The target is a polyketide synthase from an unclassified Streptomyces.

Target sequence: MSSNIHPHSQEGLEAWLAEQIATHVGVPSGQILPDVDFADHGLESVSAFVLCGDIETYLDLAIEPTAAWDHPTVRALAQYLRGQLDLRDGPELSGLGSAKDHGGAGS

Starting binder sequence: SAAMKRPIALDVADYLIERIRASDADPGRSRALVRRLESLRREVRRGGATAETVEAFTEVMREFIEILPPSSEDARLVRALRRQFRKFYQ

All structures and effects on binding described here are computed, and none has been measured.

What happens when Leu81, in the binder's fourth helix, becomes glutamine (Leu81Gln)?

Result: The mutation is predicted to destabilize the complex, so the starting design remains the current lead. Glutamine lies against the target's Val46 and Phe49 as leucine did, but its polar amide probably suits these greasy neighbours less well.

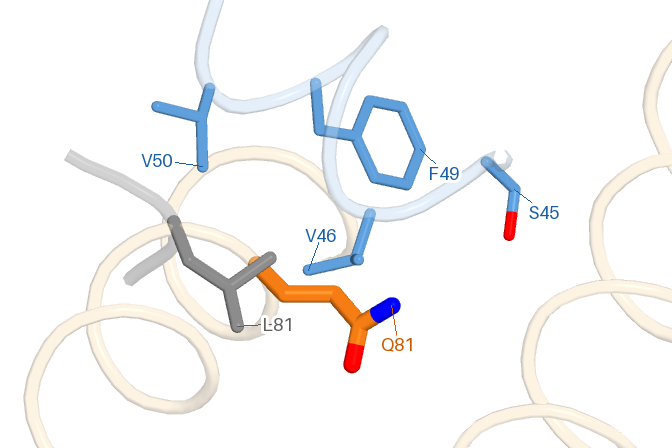
Leu81Gln near target Val46 and Phe49, with the old side chain gray, the new one orange and target residues blue. Each close-up shows one of several predicted models, with close polar atoms joined by dashes; the text counts only contacts that most of the models share.

How does a mutant with Ile8Ala in helix 1, plus Leu81Ala and Gln84Gly in helix 4, fare?

Result: It is predicted to destabilize the complex greatly. All three shortened residues now only graze the target's Phe49. Position 8 also loses target Trp69, and position 84 its hydrogen bond to target Glu56. Lost packing is a likely cause, though no single mutation can be blamed.

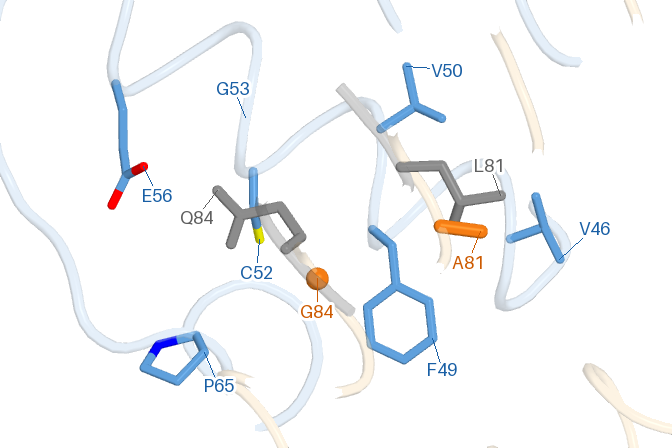
Gln84Gly and Leu81Ala beside target Val46, Phe49 and Glu56.

What about Ile8Val and Asp11Asn in helix 1, with Phe88Leu in helix 4?

Result: Strong destabilization is predicted. Asn11 keeps the hydrogen bond to the target's Ser45, but Val8 no longer reaches target Trp69, and Leu88 holds target Phe49 while losing Pro65 and Thr66. The smaller side chains may leave this patch poorly covered.

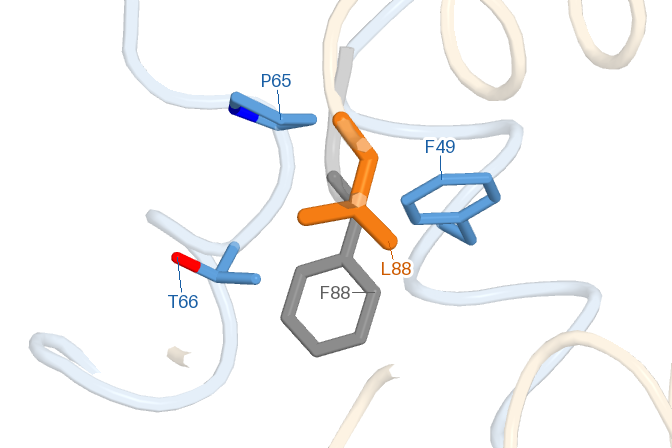
Phe88Leu with target Phe49, Pro65 and Thr66.

What do Asp11Leu, Leu81Tyr and Arg83Leu do together?

Result: They are predicted to destabilize the complex severely. In the lead, Asp11 hydrogen-bonds to target Ser45, Leu81 meets target Val46 and Phe49, and Arg83 skims target Gly53. The mutant cannot be placed reliably on the target, so there are no new contacts to explain the loss.

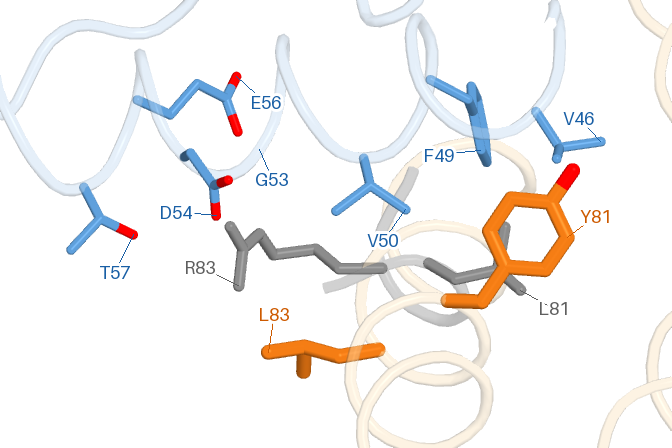
Leu81Tyr and Arg83Leu with target Val46, Phe49 and Gly53.

How does the binder respond to Ile8Asp, Arg76Gln and Phe88Arg?

Result: The complex is predicted to be far less stable. The binder shifts, Asp8 makes no lasting contact, and Gln76 gives up the salt bridge to target Asp54. Arg88 retains only target Phe49. Putting charges where hydrophobic side chains sat plausibly contributes.

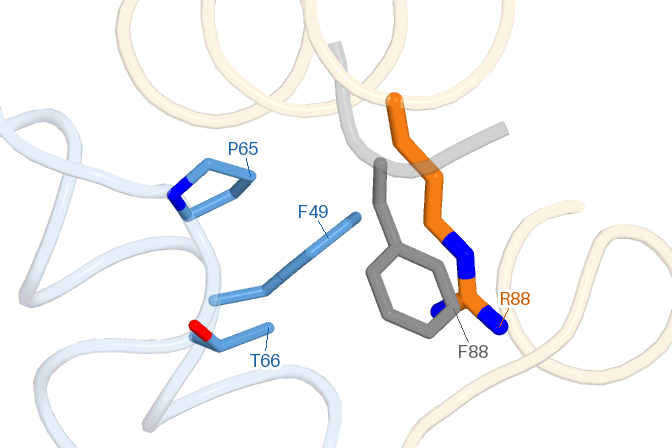
Phe88Arg beside target Phe49, Pro65 and Thr66.

What follows from Ala80Ile, in helix 4?

Result: This mutation is predicted to stabilize the complex greatly, and the mutant becomes the current lead. Alanine touched only the target's Val50, whereas isoleucine also covers its Gly53. Glycine has no side chain, so it probably leaves a hollow in the target helix that a larger hydrophobic group can fill.

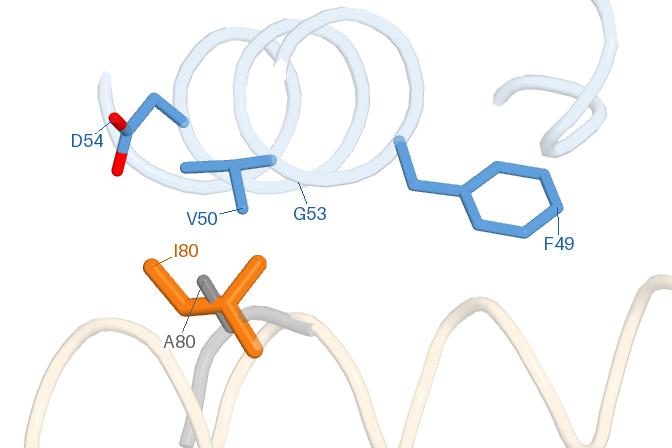
Ala80Ile with target Val50 and Gly53.

With Ile80 carried forward, what does Phe88Trp do?

Result: A large destabilization is predicted. Tryptophan keeps the target's Phe49, Pro65 and Thr66 and adds its Trp69, but the binder's Met4 loses that same Trp69. The bigger ring may crowd the site, so an added contact need not mean a better fit.

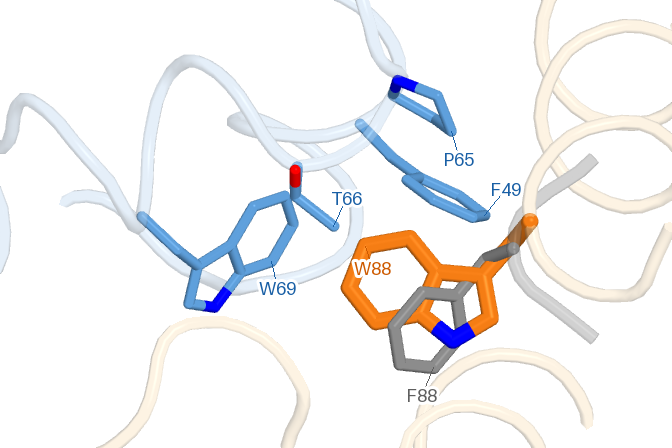
Phe88Trp among target Phe49, Pro65, Thr66 and Trp69.

And what does Phe88Ile do?

Result: It too is predicted to destabilize the complex sharply. Isoleucine keeps target Phe49 and Pro65 but misses Thr66, and the binder's Ile8, Asp11 and Leu77 each lose some packing. The site seems to suit the size and flat shape of phenylalanine.

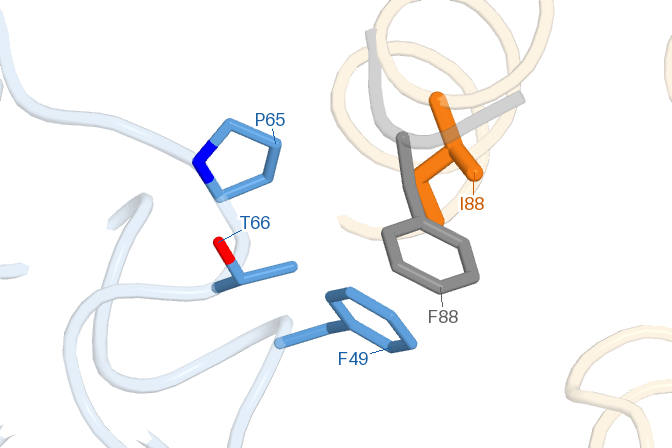
Phe88Ile next to target Phe49, Pro65 and Thr66.

What comes of Met4Phe and Ile8Val in helix 1, with Asp24Glu in a binder loop?

Result: The combination is predicted to destabilize the complex. Phe4 and Val8 keep their predecessors' partners, target Trp69 for both and target Phe49 for position 8, while position 24 has no stable contact either way. The binder loses a hydrogen bond from Lys87 and gains one from Gln84, so the contacts give no clear explanation.

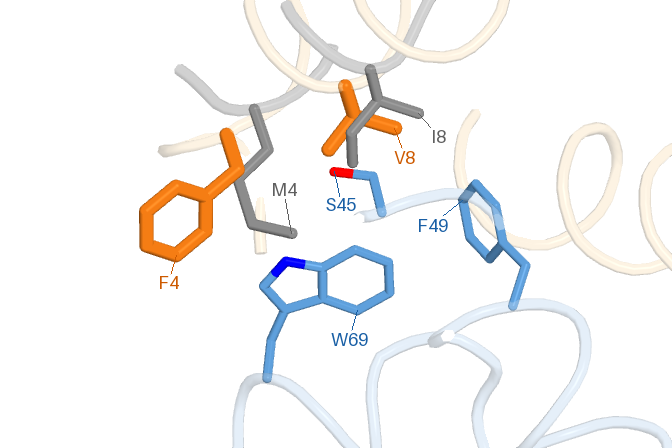
Ile8Val and Met4Phe near target Phe49 and Trp69.

How does Tyr15Arg, in helix 1, compare with the current lead?

Result: Predicted stability is about the same, and the mutation is not kept. Arginine still rests against target Val46 and adds a salt bridge to target Glu44. Exposed charge pairs often yield little because water competes for them, which may apply here.

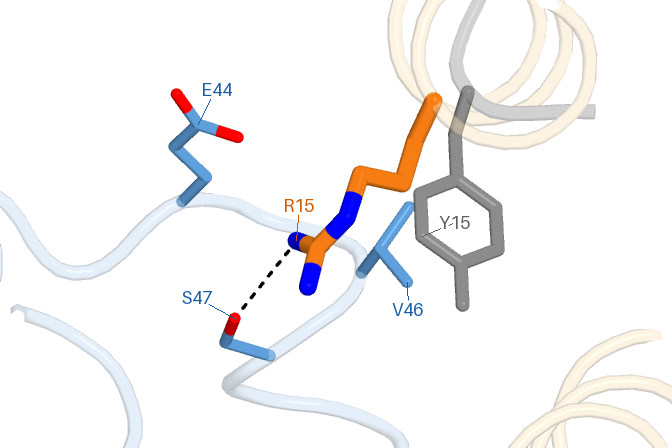
Tyr15Arg with target Glu44 and Val46.

What if helix 4 takes Arg76Met, Gln84Leu and Phe88Leu?

Result: The mutant is predicted to be much less stable in complex. The salt bridge to target Asp54 disappears, and Leu88 touches only target Pro65, although Leu84 still covers target Phe49 and Gly53. Losing both a charge pair and an aromatic ring probably matters.

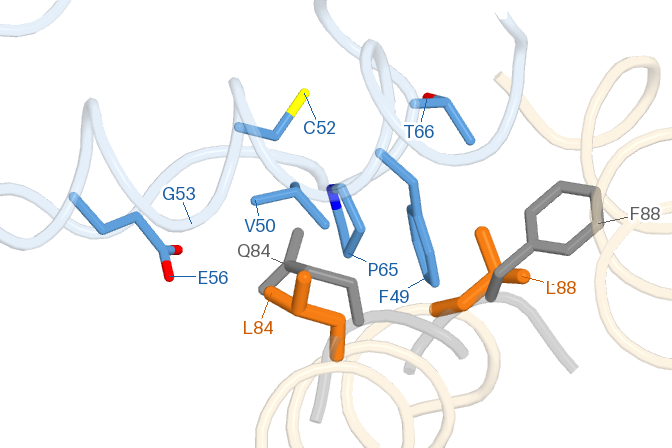
Gln84Leu and Phe88Leu with target Phe49, Gly53 and Pro65.

What is the effect of Ile8Phe?

Result: The predicted stability hardly moves, and the current lead keeps Ile8. The ring stays on the target's Phe49 and trades its Trp69 for Val46, suggesting that one hydrophobic contact can replace another here.

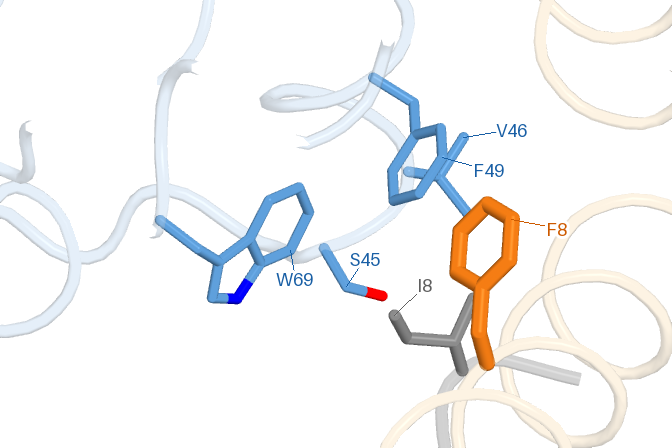
Ile8Phe near target Val46, Phe49 and Trp69.

What if helix 1 takes Met4Phe, Pro7Ser and Tyr15Trp?

Result: Together they are predicted to stabilize the complex, and all three join Ile80 in the current lead. Phe4 meets target Trp69 and Trp15 meets target Val46, as the old residues did, while position 7 still has no lasting contact. Broader aromatic surfaces may fit better, or removing proline may steady the helix, but this mutant cannot separate those effects.

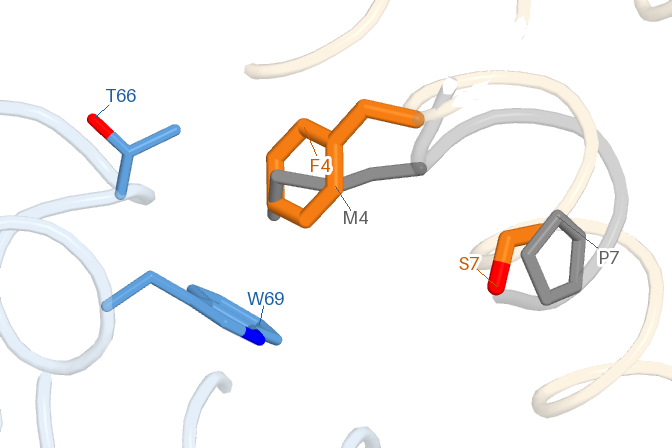
Met4Phe and Pro7Ser with target Thr66 and Trp69.

From this lead, what do Phe4Val, Gln84Met and Phe88Lys bring?

Result: They are predicted to destabilize the complex heavily. Val4 loses target Trp69, and Lys88 keeps only target Pro65. Met84 touches more of the target but cannot keep the hydrogen bond to its Glu56. The wider contact apparently fails to offset the loss of that bond and two rings.

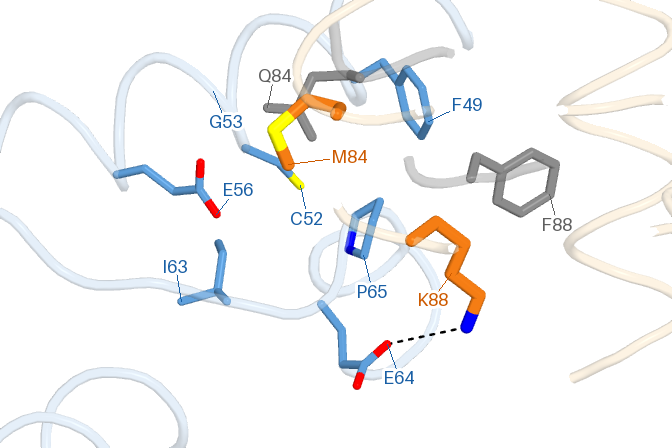
Gln84Met and Phe88Lys beside target Phe49, Glu56 and Pro65.

How does a mutant with Val12Phe, Gln84Phe and Lys87Ile fare?

Result: A steep drop in stability is predicted. Both new rings settle against the target's Phe49, but target Glu56 loses its hydrogen bond from position 84 and its salt bridge from position 87. Leaving that carboxylate unpaired beside hydrophobic groups is probably costly.

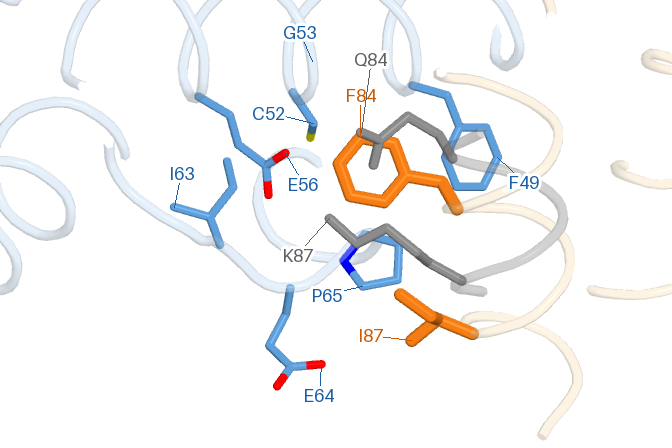
Gln84Phe and Lys87Ile with target Phe49, Glu56 and Pro65.

What does Val12Arg, in helix 1, change?

Result: The complex is predicted to be about as stable as before, and Val12 stays. Valine only brushes target Val46 and Phe49, and arginine only Val46, so this position probably lies at the rim, where a charge can face water.

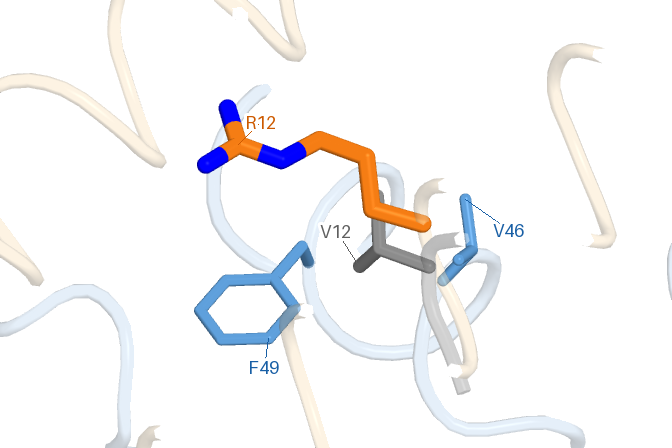
Val12Arg near target Val46 and Phe49.

What does Ile8Val do on its own?

Result: No appreciable change in stability is predicted, and the lead retains Ile8. Valine loses target Trp69 but holds target Phe49, which the binder's Val12 now also presses against, perhaps compensating.

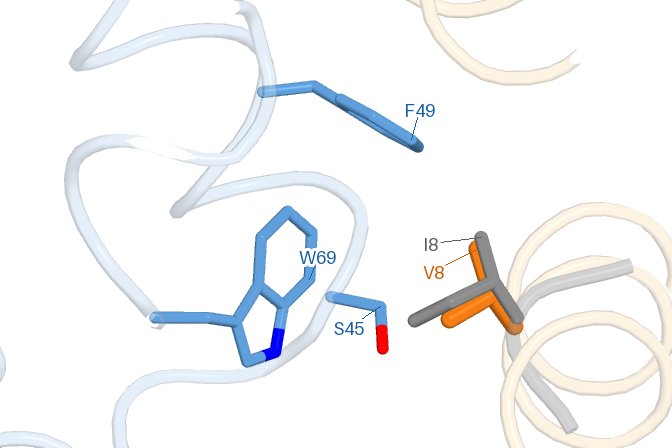
Ile8Val with target Ser45, Phe49 and Trp69.

The best design overall carries Met4Phe, Pro7Ser, Tyr15Trp and Ala80Ile, and is predicted to form a far more stable complex than the starting binder.

Final binder sequence: SAAFKRSIALDVADWLIERIRASDADPGRSRALVRRLESLRREVRRGGATAETVEAFTEVMREFIEILPPSSEDARLVRILRRQFRKFYQ

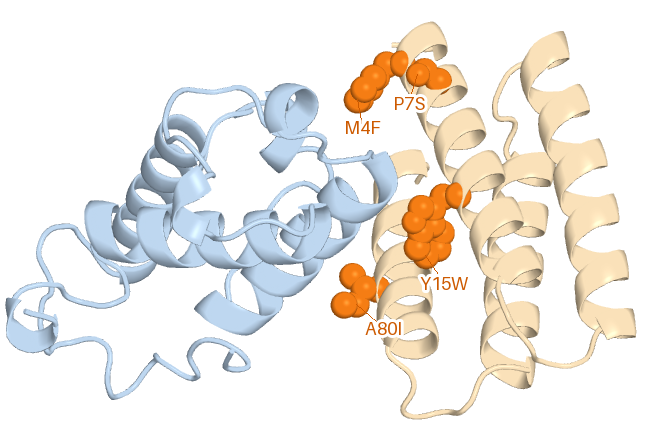
The final complex, with the target pale blue, the binder pale orange and the mutated side chains as orange spheres.

The predictions favor a binder whose first and fourth helices cover the target's Val46, Phe49, Val50, Pro65 and Trp69 with well-fitted hydrophobic groups. On binder helix 4, that means isoleucine at 80 reaching over target Gly53, leucine at 81 rather than polar glutamine, and phenylalanine at 88 rather than tryptophan or isoleucine. On helix 1, position 8 accepts isoleucine, valine or phenylalanine, positions 12 and 15 tolerate arginine, and Phe4, Ser7 and Trp15 are favored as a set.

The favored design also keeps polar links from binder Asp11 to target Ser45, binder Arg76 to target Asp54, and binder Gln84 and Lys87 to target Glu56, although these positions were changed only in combinations. The predictions argue against trimming several side chains around target Phe49 at once, placing charges in the hydrophobic centre, or trading those polar links for more greasy surface.